The target is a VOC domain-containing protein from a Dehalococcoidia bacterium, and the sequence here may be just one domain of it. Its binding site is built mostly from strands and loops, with exposed aromatic side chains among charged and polar ones.

Target sequence: MGRGRICRNRAASLWSEDRRGTVTEIRPCFAAFHVEDLEASARFYRDGLGIDLKPNDDPRHEEISWHDPYFHFALFPKEAPREPSLGLFVEDLDVAHERLVGMGAQVDREPYVAPWGREARYLDPDGNLISITERKTHRTQGQ

The starting design is a helical minibinder of 66 residues: MTLEELLEEVGSIIAKESGHARFMAKLPARDLLEGPDPAAQESARENMRNFPEEARRLVREYLESR

All structures and outcomes here are computed from models of the interface, not measured. Each design is made from the best so far, called the working design, and compared with it. Substituted residues always belong to the binder, and the partners they contact belong to the target.

The first design has glutamine in place of Leu27, valine in place of Ala39 and arginine in place of Asn50. Set against the start, it is a stronger predicted binder and becomes the working design. On helix 3, Val39 keeps alanine's contacts with Thr137 and His138 and extends to Lys136 and Gln141. Arg50 packs against Val113 and hydrogen-bonds to the Ala114 backbone, where the shorter asparagine hardly reached. On helix 2, Gln27 keeps Phe89 but gives up Tyr70.

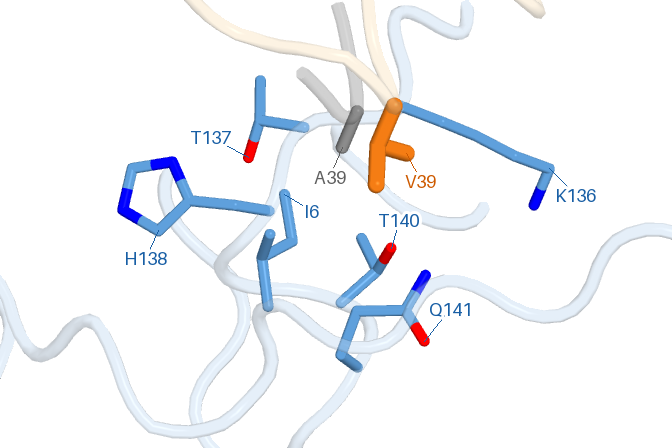
Valine in place of Ala39 near target Lys136, Thr137, His138 and Gln141, with the old side chain gray, the new one orange and target residues blue. Here and below, any dashes link polar atoms that lie close in one sampled model; the text follows the consensus of the predictions, so the two can differ.

Glycine in place of Ala21, with serine in place of Gly19, is predicted to stabilize the complex, and both are kept. Early in helix 2, Gly19 offered only a backbone hydrogen bond to Glu63. Serine adds a small hydroxyl side chain, bonding to Glu63 and His72, touching Phe76 and making a backbone bond to Glu83. Binder Ser18 and His20 also engage Glu83, while position 21 still only grazes Trp116.

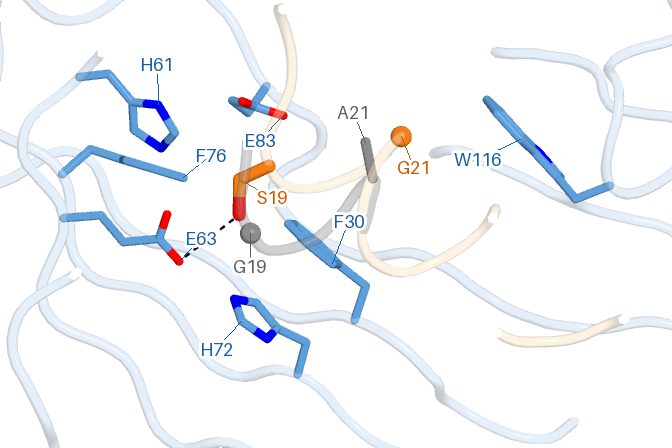
Serine in place of Gly19 and glycine in place of Ala21, with target Glu63, His72, Phe76, Glu83 and Trp116.

With proline in place of Ser19, alanine in place of Val39 and asparagine in place of Arg50, the target is expected to be bound far worse. Proline, which cannot donate hydrogen bonds, trades serine's network for contact with His61. The two reversions undo helix 3's gains, and the binder shifts on the target.

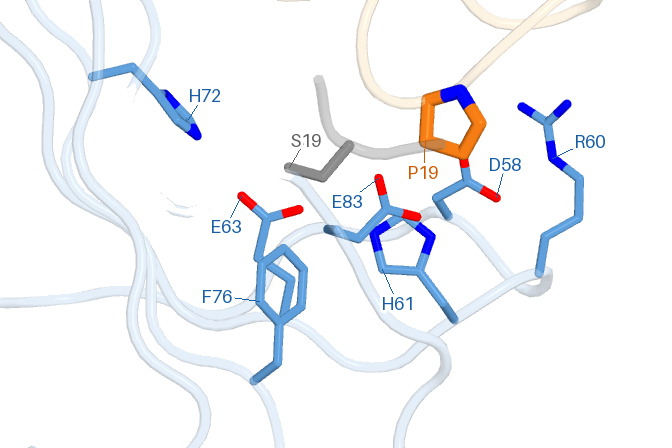
Proline in place of Ser19, with target His61, Glu63, His72 and Glu83.

By the model's reckoning, alanine in place of Ser19, alanine in place of Gly21 and glutamate in place of Gln27 make a far weaker binder. The complex cannot be modelled reliably, so its contacts are unknown. Losing the serine hydroxyl and bringing a charge beside Phe89 are both plausible costs.

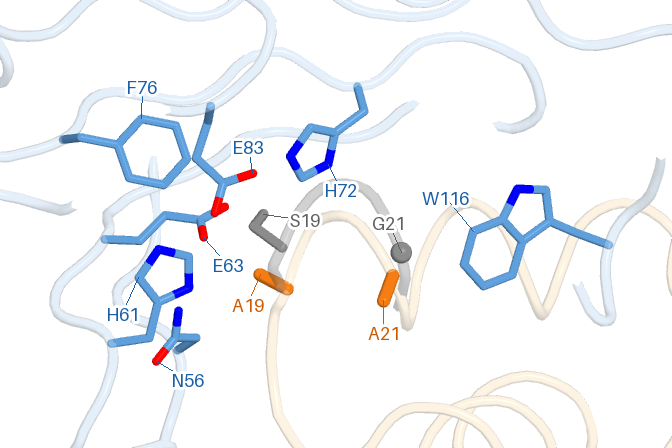
Alanine in place of both Ser19 and Gly21, with target Glu63, His72 and Trp116.

A design with leucine in place of Phe23, proline in place of Asp31 and glycine in place of Ser43 is expected to bind far less tightly. It finds no dependable position on the target. Phe23 had rested against Cys29, Tyr70, Phe71 and His72, and Asp31 had formed a salt bridge with Arg135. Proline and glycine may also weaken their helices.

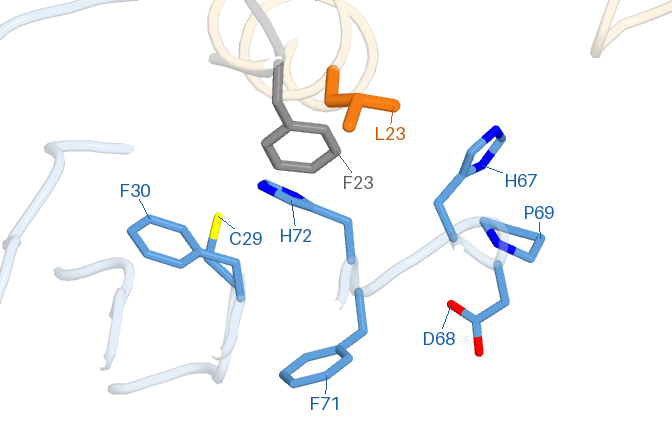
Leucine in place of Phe23, with target Cys29, Phe30, Phe71 and His72.

Tyrosine in place of Glu17, lysine in place of Ser18 and glutamine in place of Arg22 give a far weaker predicted binder than the working design. Ser18 had hydrogen-bonded to Glu83, and Arg22 to His61. Those bonds may be missed, but the new placement is too uncertain to tell.

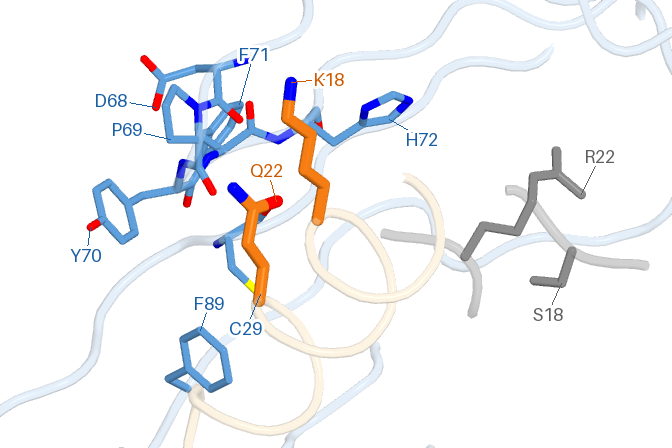
Glutamine in place of Arg22 and lysine in place of Ser18, overlaid on the working design's pose, with target Cys29, Tyr70, His72 and Phe89.

Methionine in place of Glu8, asparagine in place of Ser12 and glutamine in place of Ser19 greatly destabilize the modelled complex. On helix 1, Met8 meets His67 and Asn12 skims Asp57. Gln19 lies against His61 and Phe76 without any of serine's hydrogen bonds, suggesting that a polar group here must also sit close to the backbone.

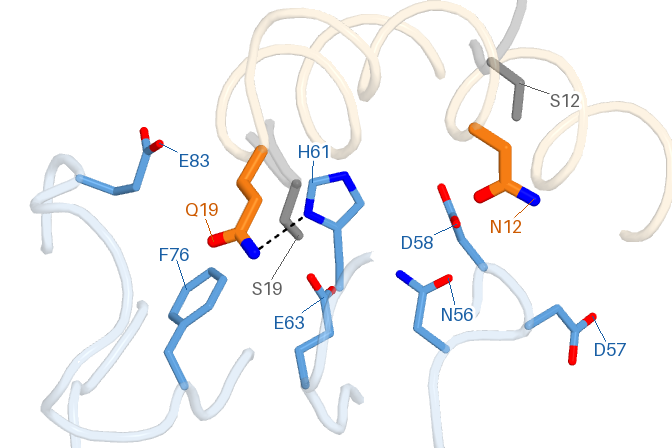
Glutamine in place of Ser19 and asparagine in place of Ser12, with target Asp57, His61, Glu63 and Phe76.

With proline in place of Ser19, alanine in place of Phe23 and tyrosine in place of Arg30, predicted binding is far worse. Pro19 merely brushes Glu83, and Ala23 touches Phe30 and His72 but no longer Cys29, Tyr70 or Phe71. Tyr30 preserves arginine's packing against Pro69 and Tyr70, without its bond to the Pro69 backbone.

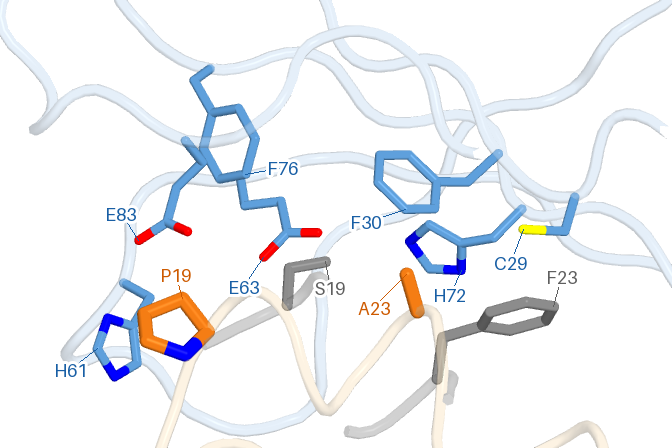
Alanine in place of Phe23 and proline in place of Ser19, with target Cys29, Phe30, His72 and Glu83.

The model rates alanine in place of Phe23, tyrosine in place of Asp31 and tyrosine in place of Met48 as far weaker for binding. Alanine again leaves much of the aromatic patch uncovered. Tyr31 exchanges the Arg135 salt bridge for packing against Tyr70, and position 48 makes no lasting contact either way.

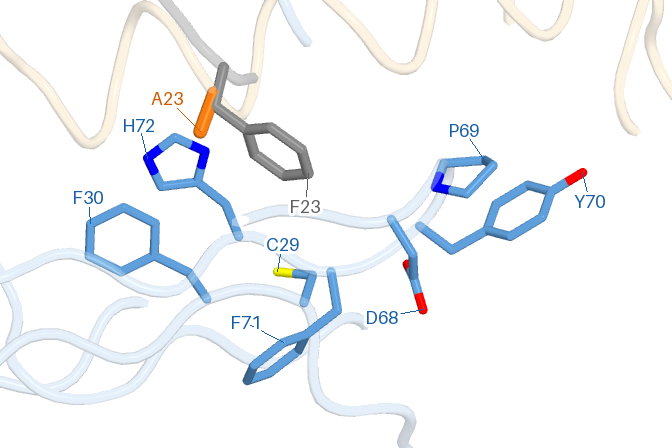
Alanine in place of Phe23, with target Cys29, Phe30, Tyr70, Phe71 and His72.

Taken together, leucine in place of Phe23, valine in place of Met24 and methionine in place of Arg30 are expected to loosen binding greatly. Leu23 reaches only Phe30 and His72. The short Val24 keeps Trp116 but loses methionine's reach to Cys29, Phe89 and Thr133, and Met30 retains only packing with Pro69. Hydrophobicity without matching shape seems insufficient along helix 2.

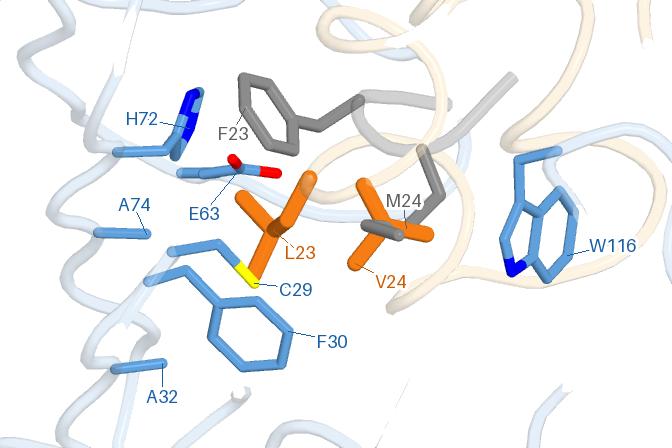
Leucine in place of Phe23 and valine in place of Met24, with target Cys29, Phe30, His72 and Trp116.

Set against the working design, one with phenylalanine in place of Ala25, tryptophan in place of Val39 and serine in place of Asn47 is a far weaker predicted binder. No trustworthy complex emerges. The large rings may crowd Trp116 and the stretch around His138, while serine may be too short for asparagine's bond to the Trp116 backbone.

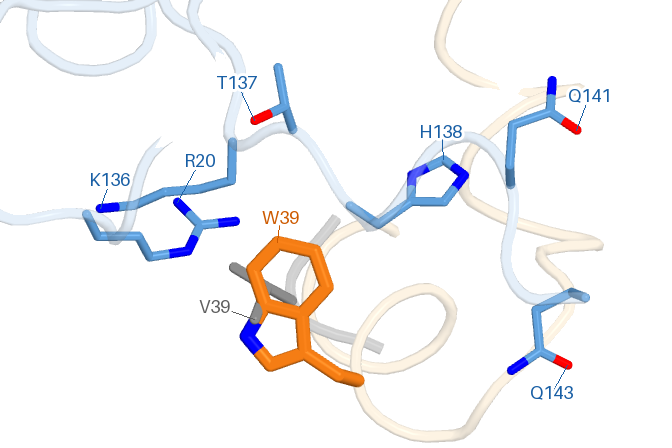
Tryptophan in place of Val39, with target Lys136, Thr137, His138 and Gln141.

Aspartate in place of Lys16, with lysine in place of both Ser19 and His20, destabilizes the computed complex. Asp16 drops a backbone bond to Arg60, and Lys19 touches Asn56 and Glu63 without serine's hydrogen bonds. Lys20 stays against Phe30 but loses the Glu83 bond and brings its positive charge near Arg121, probably a repulsion.

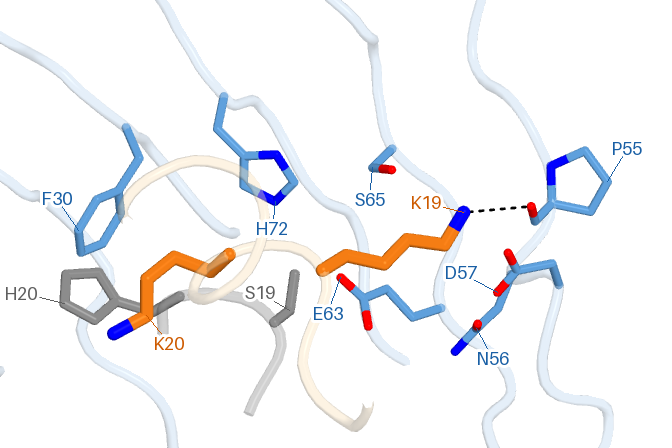
Lysine in place of both His20 and Ser19, with target Phe30, Asn56, Glu63 and His72.

With glutamine in place of Asp37, serine in place of Pro38 and threonine in place of Val39, the target is predicted to be bound worse. Asp37, in the loop before helix 3, had touched Thr137 and bonded to the His138 backbone, whereas glutamine holds neither. Thr39 gains a bond to the Arg139 backbone but loses Gln141.

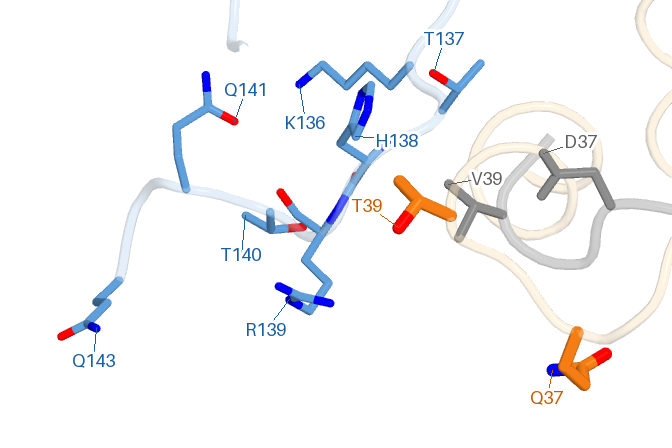
Threonine in place of Val39 and glutamine in place of Asp37, with target Thr137, His138, Arg139 and Gln141.

By the model's estimate, glutamate in place of Lys16, asparagine in place of His20 and glutamate in place of Pro28 make a far weaker binder. Asn20 gains a hydrogen bond to His72, and Glu28 a salt bridge with Arg135. However, Glu16 lets go of Arg60, and binder positions 18 to 20 lose their bonds to Glu83. New polar contacts apparently need not repay those displaced.

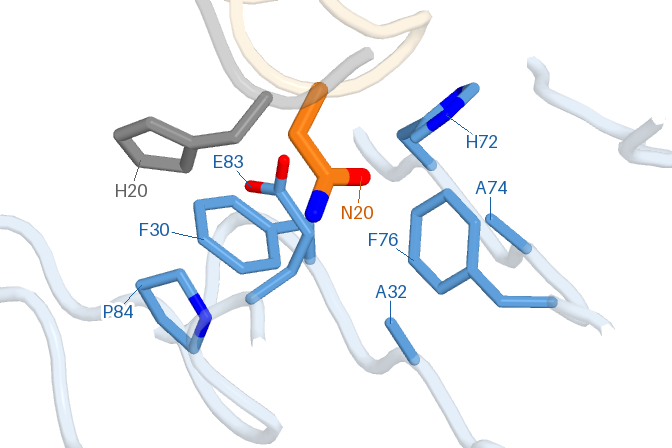
Asparagine in place of His20, with target Phe30, His72, Glu83 and Pro84.

A design with valine in place of Ile14 and proline in place of Lys16 is expected to bind more tightly, and it becomes the working design. The contacts do not explain this: Val14 on helix 1 still meets Pro115, and Pro16 keeps the backbone bond to Arg60. Proline might stiffen the loop in a useful shape.

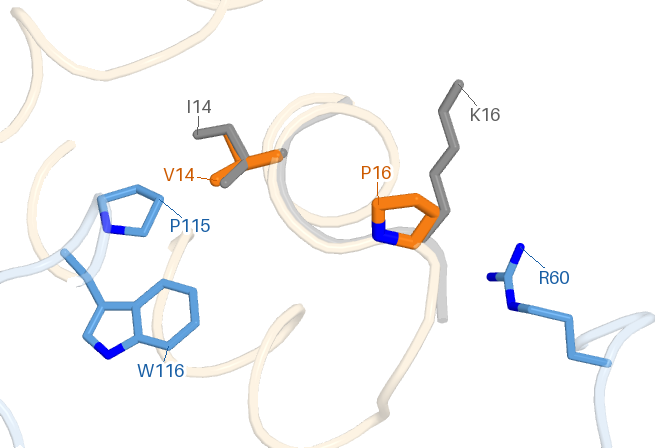
Valine in place of Ile14 and proline in place of Lys16, with target Arg60, Pro115 and Trp116.

Tyrosine in place of Glu8 and leucine in place of Phe23 give a weaker predicted binder than this working design. Tyr8 picks up Asp57, but Leu23 surrenders Cys29, Tyr70 and Phe71. Binder Gln27 and Arg30 also lose contacts with Pro69 and Tyr70 respectively, so the ring may help seat its neighbors.

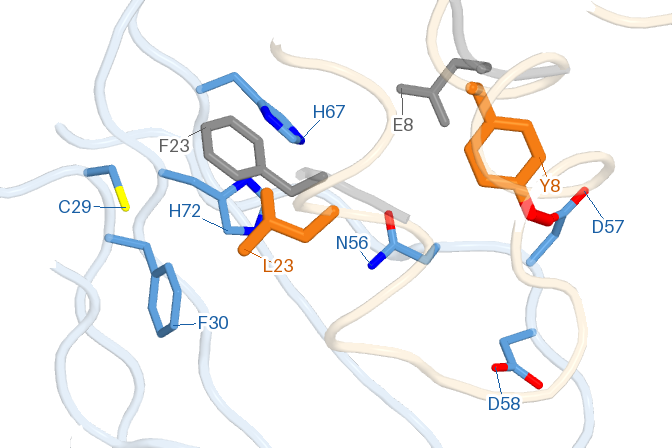
Leucine in place of Phe23 and tyrosine in place of Glu8, with target Cys29, Phe30, Asp57 and His72.

Valine in place of Pro28, leucine in place of Ala40 and glutamine in place of Ser43 stabilize the modelled complex and are carried forward. Val28 keeps Trp116 and probably suits a helix better than proline. On helix 3, longer side chains span gaps that alanine and serine left: Leu40 packs against Arg135 and Thr137, and Gln43 lies along Lys136 and bonds to its backbone.

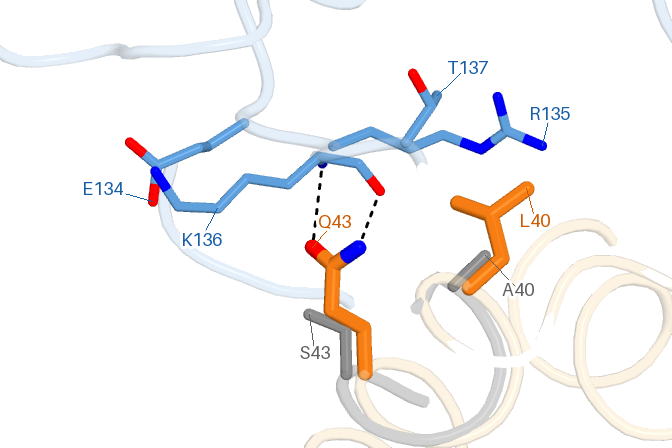
Leucine in place of Ala40 and glutamine in place of Ser43, with target Arg135, Lys136 and Thr137.

With lysine in place of Glu17, tyrosine in place of Arg30 and tryptophan in place of Glu34, the target is expected to be bound less well. Reversing the charge at position 17 exchanges a salt bridge with Arg60 for a backbone bond to His61. Tyr30 loses Tyr70 and the bond to the Pro69 backbone, and Trp34 finds no stable partner.

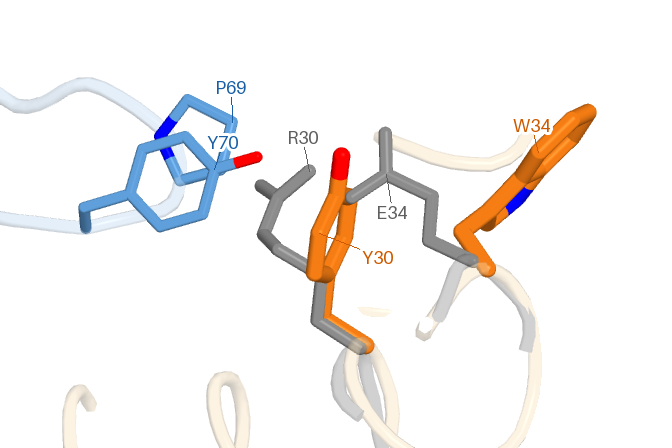
Tyrosine in place of Arg30 and tryptophan in place of Glu34, with target Pro69 and Tyr70.

By the model's reckoning, valine in place of Ala15, with tyrosine in place of both Phe23 and Leu40, makes a far weaker binder. Each enlarges a residue already against the target: Ala15 at Trp116, Phe23 in the aromatic patch and Leu40 at Arg135. Crowding is plausible, but there is no reliable arrangement in which to check it.

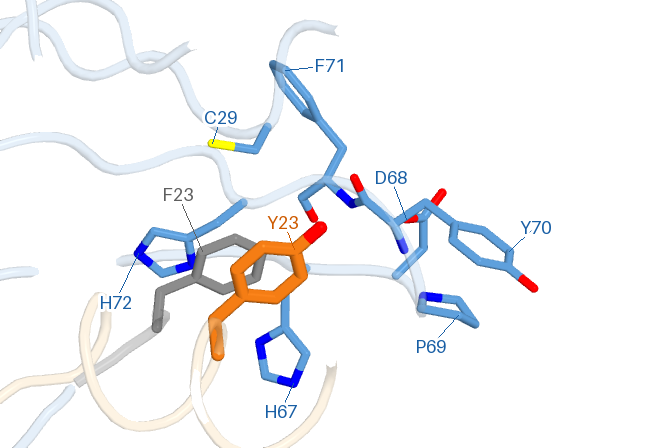
Tyrosine in place of Phe23, with target Cys29, Tyr70, Phe71 and His72.

The best design overall is the one that introduces Val28, Leu40 and Gln43, inheriting Val14, Pro16, Ser19, Gly21, Gln27, Val39 and Arg50. It is predicted to bind far better than the start, and its interface is modelled with confidence.

Final sequence: MTLEELLEEVGSIVAPESSHGRFMAKQVARDLLEGPDPVLQEQARENMRRFPEEARRLVREYLESR

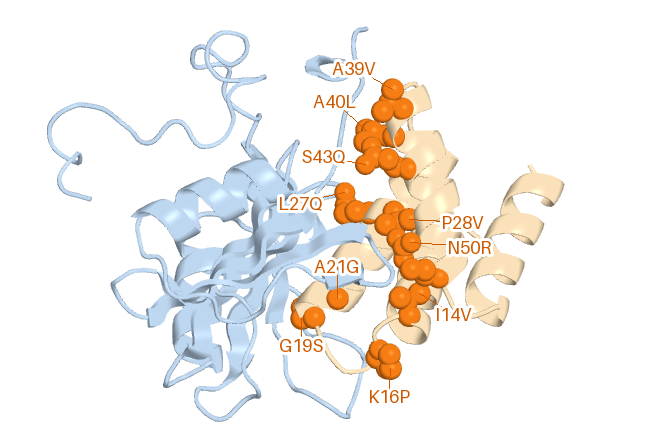
The whole final complex, with the target pale blue, the binder pale orange and side chains that differ from the start as orange spheres.

Because the substitutions come in groups, what this target wants at any one position is an inference. On binder helix 2, the predictions favor a small hydrogen-bonding serine at 19 for target Glu63 and His72, with Ser18 and His20 helping to hold target Glu83. They favor phenylalanine at 23 against the aromatic patch around target Phe30 and Tyr70 to His72, and a long, flexible methionine at 24 reaching target Phe89, Trp116 and Thr133.

Around that center, they favor compact nonpolar side chains at binder positions 14, 15 and 28 for target Pro115 and Trp116, and acidic ones at 17 and 31 for target Arg60 and Arg135. Medium-sized aliphatic residues at 39 and 40 cover the target from Arg135 to Gln141, while binder Arg30, Asp37, Gln43, Asn47 and Arg50 supply polar groups to the target's backbone. The predictions argue against replacing Ser19 or Phe23, shortening Met24, putting large rings where smaller residues already fit, and giving up the bonds to target Glu83 for new contacts elsewhere.